# An antibody Fv against a helix-turn-helix protein

Target, a helix-turn-helix domain-containing protein from Actinomycetes: MNRLTAQEQRVAQLAAEQLTNREIGVQLRISHRTVGHHLGNVFAKLGINTRTELSHLHAGCELS

Starting Fv (chains H: and L:, each numbered sequentially; target residues carry no prefix): VH: EVQLVQSGGDLVQPGGSLRLSCAVSGFTVSSYEMTWVRQAPGRGLEWVSLIGTEGSTFYADSVKGRFTISRDNSKNTLYLQMNSLRVEDTAVYYCARDGGSSYYGLGLAYWGQGTLVTVSS VL: DIQMTQSPSALSASVGDRVTITCQASQDIQIDLNWYQQKPGKAPKLLIYDASNLQTGVPSRFSGGGSGTDFTFTISSLQPEDIATYYCHQDLTTHMTFGQGTKVELK

This is the structural model for those sequences.
Amino acid sequence: MNRLTAQEQRVAQLAAEQLTNREIGVQLRISHRTVGHHLGNVFAKLGINTRTELSHLHAGCELS
Amino acid sequence: EVQLVQSGGDLVQPGGSLRLSCAVSGFTVSSYEMTWVRQAPGRGLEWVSLIGTEGSTFYADSVKGRFTISRDNSKNTLYLQMNSLRVEDTAVYYCARDGGSSYYGLGLAYWGQGTLVTVSS
Amino acid sequence: DIQMTQSPSALSASVGDRVTITCQASQDIQIDLNWYQQKPGKAPKLLIYDASNLQTGVPSRFSGGGSGTDFTFTISSLQPEDIATYYCHQDLTTHMTFGQGTKVELK
């Protein structure tokens, strides 16, 4: 199951744009801790390890 | 004044259940991330569970499936329901609130007084 | 889980000494590192949040620094009331972890 949830998609898009967990948290009105949790799930589901890899997928429109 | 007053600690047998309470005042329990942290006798601090402001719940692997964090806004109280208790769950349990805003965390600034849970046969 | 390793596990120092405790995270935790003081029989007390920010009401002799994986906590001039165990704590994610603690004693 590689499908991102809606919140995971929003976190992934903002992280791919190089926002910090705290910046993402302010935008989504959730704590940076919860952002970190979602981002960990995003990395696991996408089989990646870094925000740079995430930015590459984002540029290719493969976040889903 | 922010206060967290804990209750519900007891001596229980392995396999038993217990509910811990953390009655809060000076803030609304649902407006901040709330956390349970435990400390076995003579040991360090161990995170147990967290409930986010939107109601999402998170658990340490050691307690997942056995413990349930919840809150009751009408009583302004945080709870930890502990089921299938084991000897290794013996600890002082603390409730804690984040020091920042509802979505900008600044460490665990407010703590309850702690309550002892002893699990032994 | 993110492992937090404190050094040293214990130390002895004299009143007036500079005390330094280090904390190393097993992965990059940005600045999401907090320091707590705990005295026997009491709940932990937050001293430093986000690596370097002093909590309200905490004396200025306490300070913190670092980012990423390596963090320091310093007491510039140890006082008798600073005898306690100190913990670092990462809260990068909801799965928070603490260091094992550093017991500070008077020499």

All structures here are predicted, and every binding outcome is computed from them rather than measured.

## The loops around Arg22

Problem: Could H:G105W give the binder a tighter hold on the target?

Solution: No, a looser hold is predicted than for the template, the best design so far. H:Gly105 in CDR-H3 hydrogen-bonds to Arg22 through its backbone. With tryptophan, no reliable pose emerges, perhaps because the indole is too bulky.

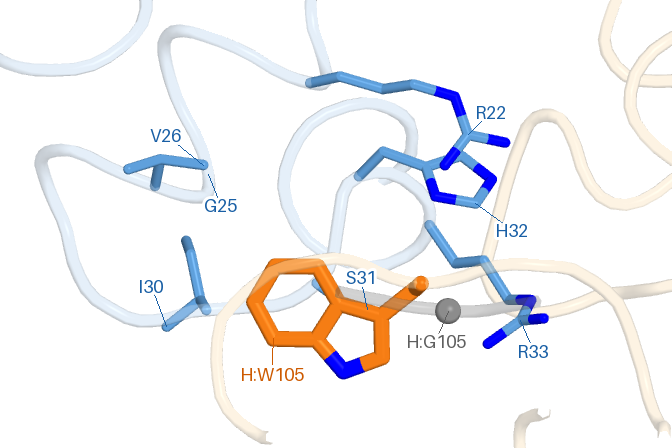
H:G105W near Arg22, Ser31 and Arg33, with the old side chain gray, the new one orange and target residues blue. The close-ups each come from a single predicted structure, whose polar contacts are dashed; the description keeps to bonds found in a majority of the models.

Problem: Judge the L:D32L candidate: does binding drop?

Solution: No, predicted binding climbs, and this becomes the template. The CDR-L1 residue trades a salt bridge with Arg22 for packing against Arg22 and His32, while L:Gln30 gains a hydrogen bond to Asn21. Leucine probably suits the arginine's aliphatic stem and the histidine ring, with L:Asp50 still available to pair with the charge.

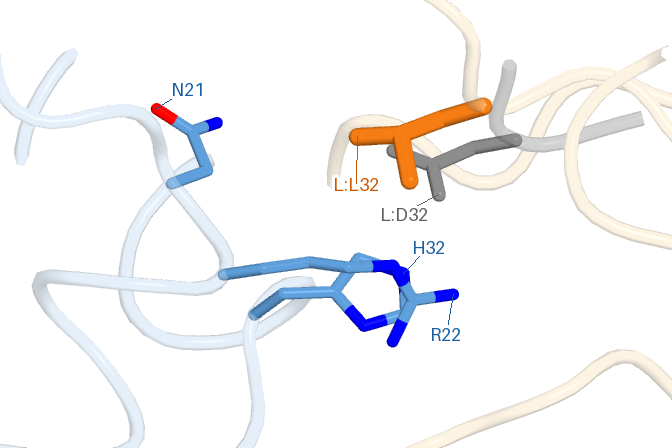
L:D32L beside Asn21, Arg22 and His32.

## The helix carrying Arg33 and His37

Problem: Is H:E33T affinity-enhancing, affinity-reducing or neutral?

Solution: Affinity-reducing, by prediction. H:Glu33 in CDR-H1 hydrogen-bonds to Ser31 and forms a salt bridge with Arg33. Short, uncharged threonine only grazes them, and new packing elsewhere, on Ile30 and Arg33, apparently cannot compensate.

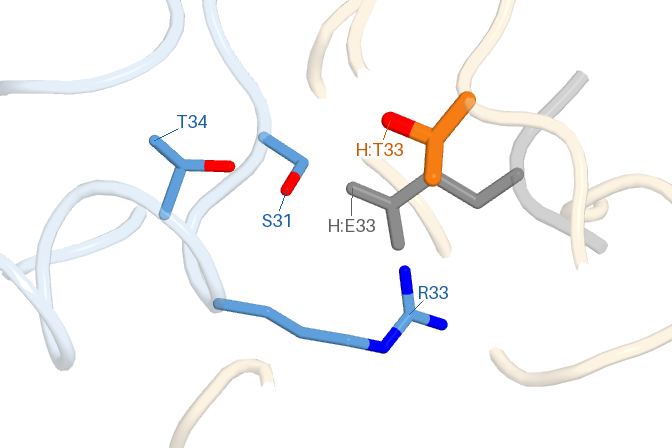
H:E33T with Ser31, Arg33 and Thr34.

Problem: Does H:F58P weaken or strengthen binding?

Solution: It weakens predicted binding. H:Phe58 in CDR-H2 rests against His37, whereas proline makes no lasting contact, and L:Leu32 also slips off Arg22. The histidine likely benefits from an aromatic neighbour.

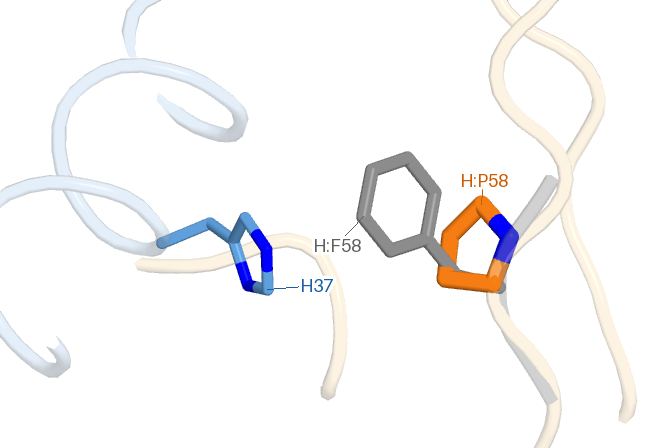
H:F58P next to His37.

Problem: What is the binding outcome of L:L92Q?

Solution: Impaired binding is predicted. Both leucine and glutamine at this CDR-L3 position only brush the target, so the effect looks indirect. L:Met96 gains contact with Arg33, but H:Tyr104 loses Val26, L:Gln30 loses its bond to Asn21, and L:Leu32 loses Arg22.

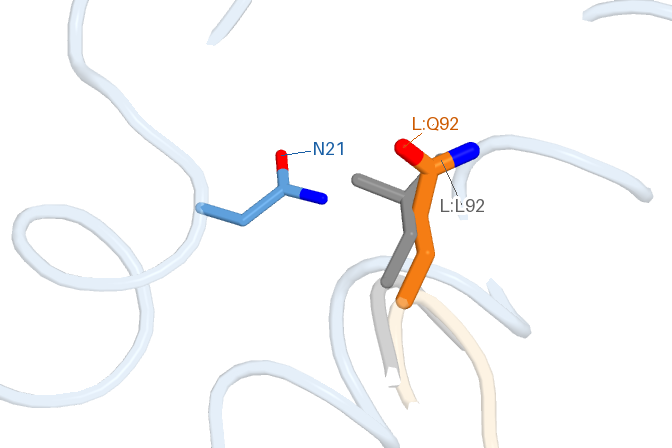
L:L92Q near Asn21.

Problem: What's the verdict on H:F58H/H:G107E?

Solution: Unfavourable, with much weaker predicted binding. In the template, H:Phe58 meets His37 and H:Gly107 in CDR-H3 lies at the edge of Arg33. The candidate has no dependable pose, and either substitution could be responsible.

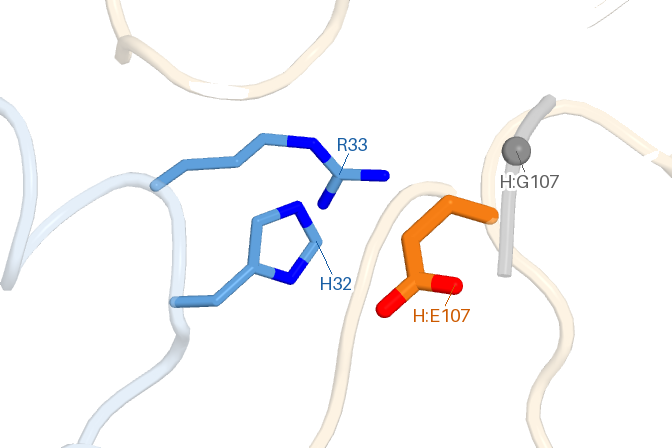
H:G107E near His32 and Arg33, laid onto the earlier design's pose.

Problem: Could L:D91N/L:L92Q tighten the hold?

Solution: No, the modelled hold is looser. Asparagine at L:91 in CDR-L3 keeps the backbone bond to His32 but replaces the salt bridge to Arg33 with a hydrogen bond. The losses elsewhere match those of L:L92Q alone, so the cost of removing the charge is unclear.

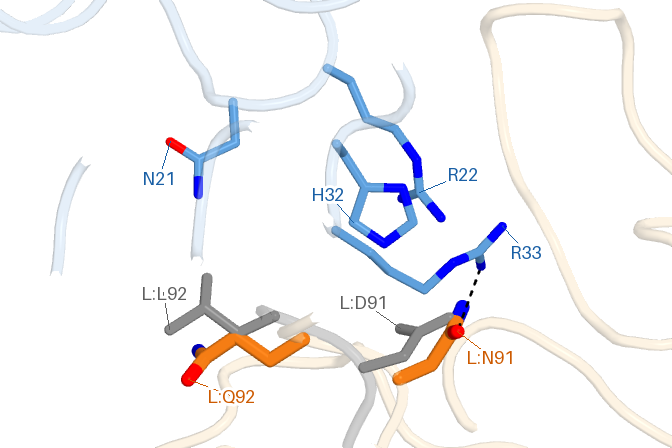
L:D91N/L:L92Q with Asn21, Arg22, His32 and Arg33.

## CDR-H3 and its neighbours

Problem: Judge H:Y104W/L:M96E: does binding drop?

Solution: Yes, predicted binding drops sharply. H:Tyr104 lies against Arg22 and Val26, while L:Met96 in CDR-L3 skims Arg33. The candidate finds no convincing pose, and the effects of a larger ring and an added charge cannot be separated.

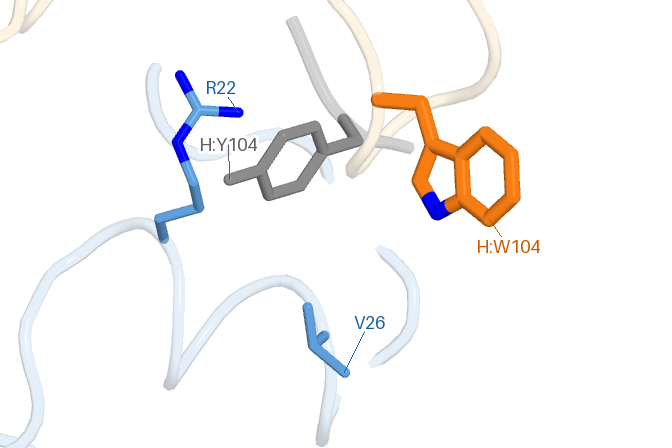
H:Y104W beside Arg22 and Val26.

Problem: Is H:G105Y affinity-enhancing, affinity-reducing or neutral?

Solution: It is predicted to reduce affinity. Tyrosine keeps glycine's backbone bond to Arg22 and adds packing on Ser31, but neighbouring H:Tyr104 loses Val26. As with tryptophan, a large aromatic seems an awkward fit.

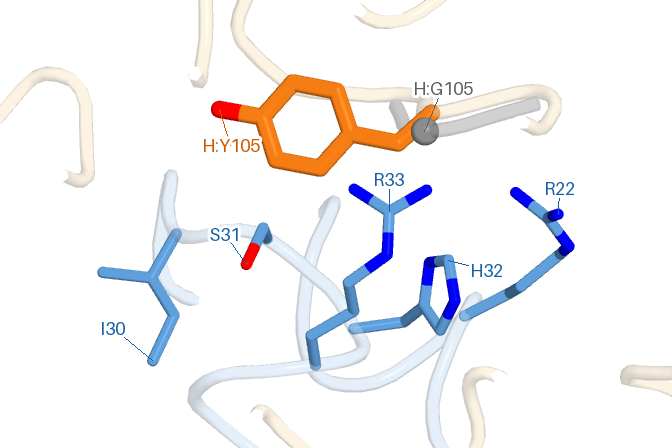
H:G105Y among Arg22, Ile30, Ser31, His32 and Arg33.

Problem: Does H:G107T weaken or strengthen binding?

Solution: It greatly weakens predicted binding. Glycine hardly contacts Arg33, yet threonine leaves no trustworthy pose. Since the candidate with glutamate here also lacked one, the loop may need glycine's small size or backbone freedom.

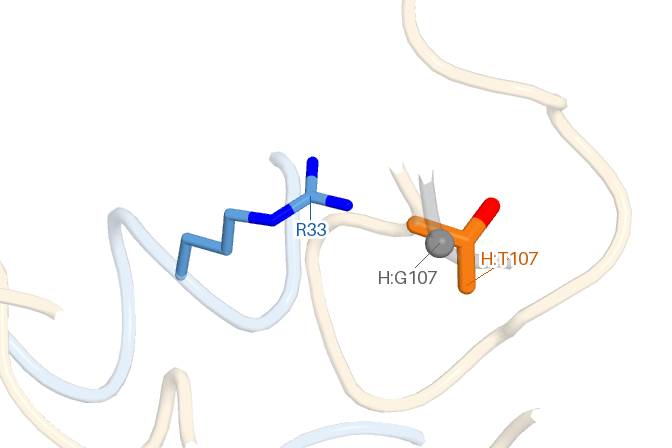
H:G107T near Arg33, laid onto the earlier design's pose.

Problem: What is the binding outcome of H:S102P/H:G105P?

Solution: Greatly improved binding is predicted, making this the new template. H:Pro105 retains the backbone bond to Arg22 and nestles against Ser31, His32 and Arg33. H:Pro102, like the serine before it, makes no stable contact. L:Asp91 and L:Leu92 gain hydrogen bonds to His32 and Asn21 respectively, and L:Met96 packs against Arg33. The compact ring plausibly fills a small space, and either proline may stiffen the loop, but neither is tested alone.

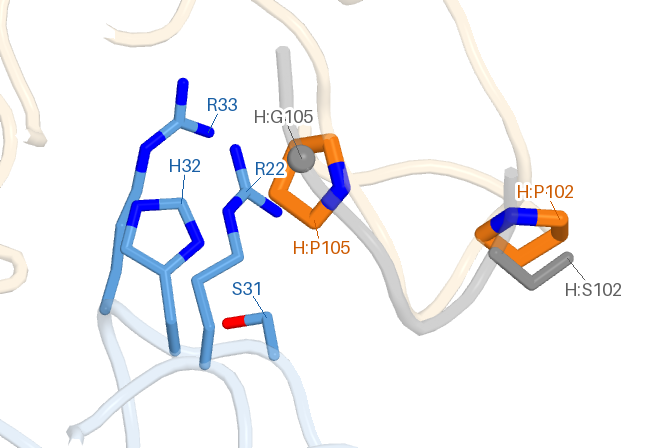
H:S102P/H:G105P with Arg22, Ser31, His32 and Arg33.

## Around Asn21 and His32

Problem: What's the verdict on L:L32D?

Solution: Unfavourable, with far weaker predicted binding. Where leucine packs against Arg22 and His32, the restored aspartate scarcely reaches them and forms no salt bridge. L:Gln30 also loses its contact with Thr20 and hydrogen bonds to Asn21, suggesting that leucine helps seat CDR-L1.

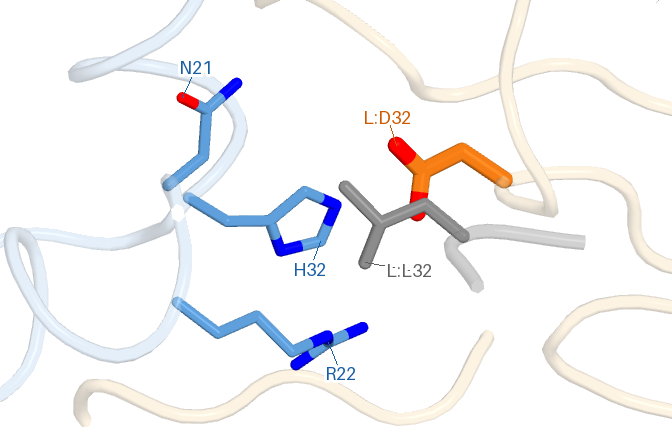
L:L32D beside Asn21, Arg22 and His32.

Problem: Could H:P105Q/L:D91Q give a tighter hold?

Solution: No, a far looser hold is predicted. The template's proline and aspartate both engage His32 and Arg33, and with two glutamines no credible pose remains. Losing the ring, the charge or both could explain it.

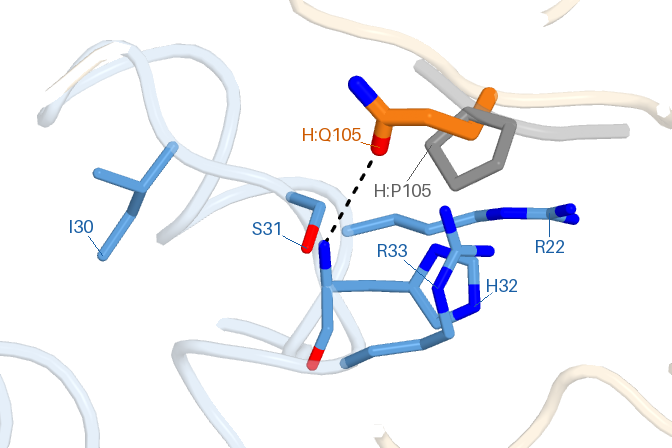
H:P105Q among Arg22, Ile30, Ser31, His32 and Arg33.

Problem: Judge L:L32D/L:L92Y: does binding drop?

Solution: Yes, it drops in the model. L:Asp32 forms a salt bridge with Arg22 this time and contacts His32. L:Tyr92 packs against Asn21 in place of leucine's backbone bond, while L:Gln30 and L:Asp91 each lose a hydrogen bond. Even with the salt bridge, the pair falls short of the two leucines.

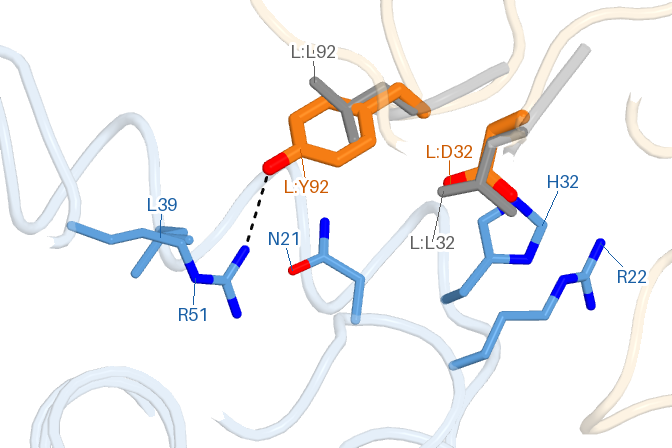
L:L32D/L:L92Y with Asn21, Arg22, His32, Leu39 and Arg51.

## Across the two target helices

Problem: Is H:Y104G/H:L108I affinity-enhancing, affinity-reducing or neutral?

Solution: Strongly affinity-reducing, by prediction. Glycine gives up tyrosine's packing on Arg22 and Val26, and isoleucine loses leucine's faint contact with Arg33. H:Pro105 and L:Gln30 lose contacts too. The missing aromatic ring is the likelier cause, though it is not isolated.

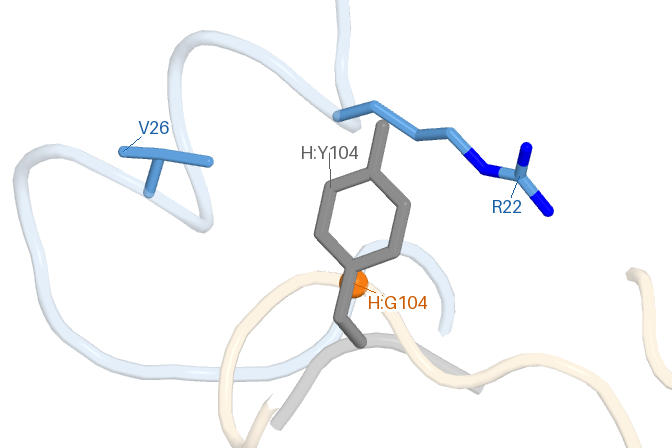
H:Y104G beside Arg22 and Val26.

Problem: Does L:T94D weaken or strengthen binding?

Solution: It weakens predicted binding greatly. L:Thr94 in CDR-L3 packs against Arg33 and shares a backbone-to-backbone hydrogen bond with it. Aspartate yields no reliable pose, perhaps because that arginine already has three acidic partners.

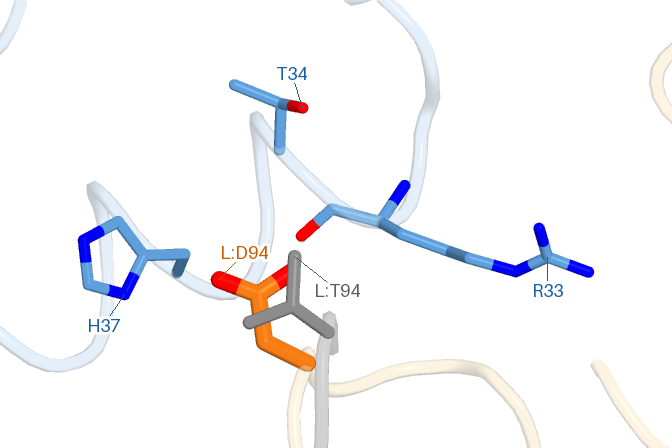
L:T94D near Arg33, Thr34 and His37, laid onto the earlier design's pose.

Problem: What is the binding outcome of H:F58Y/L:L32D?

Solution: Predicted binding is impaired. Tyrosine preserves the His37 packing, and H:Glu33 and L:Thr94 gain contacts with Thr34. However, L:Asp32 only grazes Arg22 and His32, and L:Gln30 again loses its bonds to Asn21. The decline is milder than with L:L32D alone, so tyrosine may be tolerated or even helpful.

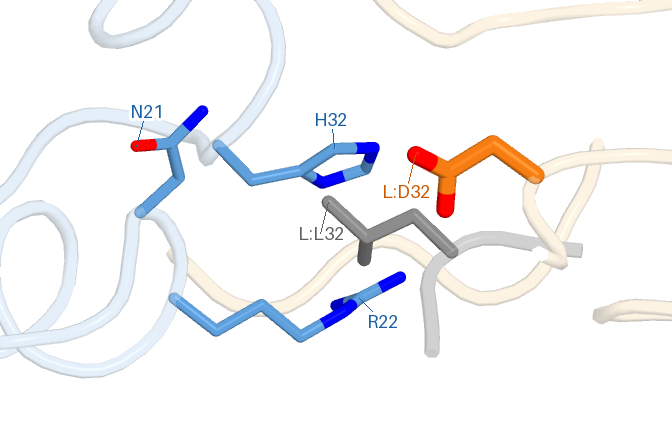
L:L32D with Asn21, Arg22 and His32.

Problem: What's the verdict on H:D98E/H:Y104L?

Solution: Unfavourable, with much weaker computed binding. Glutamate at H:98 in CDR-H3 keeps aspartate's salt bridge to Arg33, and H:Leu104 keeps Arg22 but loses Val26. That loss may contribute, though it hardly explains so large a drop, and the longer acid could share the blame.

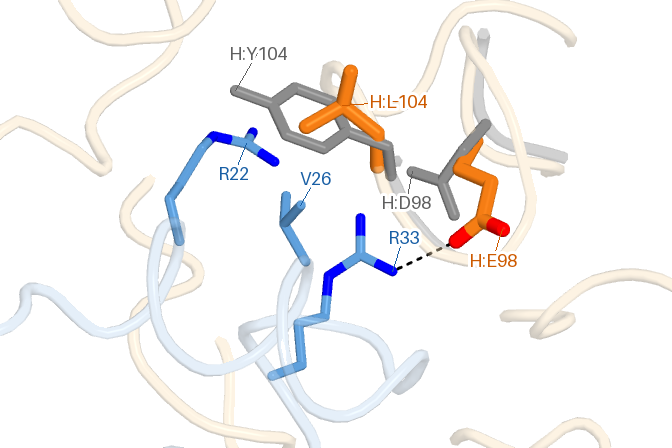
H:D98E/H:Y104L with Arg22, Val26 and Arg33.

## What the target wants

The best design carries L:D32L/H:S102P/H:G105P. Its predicted binding is far better than the starting Fv's, and its modelled interface is moderately confident.

Final sequence: VH: EVQLVQSGGDLVQPGGSLRLSCAVSGFTVSSYEMTWVRQAPGRGLEWVSLIGTEGSTFYADSVKGRFTISRDNSKNTLYLQMNSLRVEDTAVYYCARDGGSPYYPLGLAYWGQGTLVTVSS VL: DIQMTQSPSALSASVGDRVTITCQASQDIQILLNWYQQKPGKAPKLLIYDASNLQTGVPSRFSGGGSGTDFTFTISSLQPEDIATYYCHQDLTTHMTFGQGTKVELK

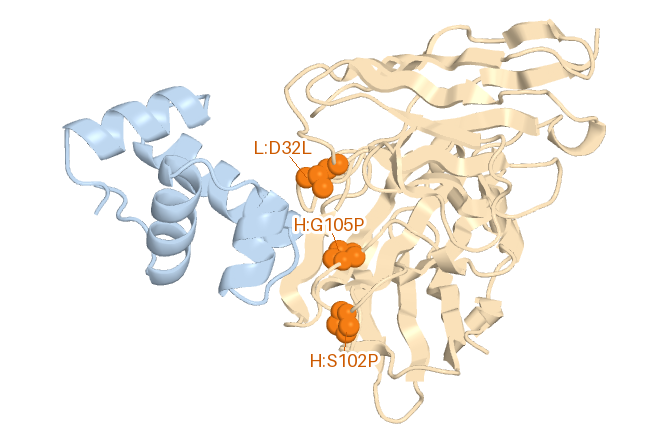
The final complex, with the target pale blue, the binder pale orange and side chains that differ from the start as orange spheres.

The predictions favour surrounding Arg33 with the acids H:Glu33, H:Asp98 and L:Asp91, while L:Thr94 holds its backbone. At Arg22 they favour one salt bridge, from L:Asp50, plus packing from L:Leu32 and H:Tyr104. The leucine also covers His32 and appears to help L:Gln30 bond to Asn21, and the tyrosine reaches Val26.

In CDR-H3, the preferred combination is proline at H:102 and H:105 with glycine at H:107, while H:Tyr103 lies against the target loop at Arg29 and Ile30. An aromatic at H:58 suits His37, and leucine fares best at L:92.

The predictions argue against large aromatics at H:105, a side chain at H:107, a short neutral residue at H:33, and aspartate at L:32 or L:94. Every candidate replacing H:Tyr104 or L:Asp91 also fares worse, although each carries a second substitution.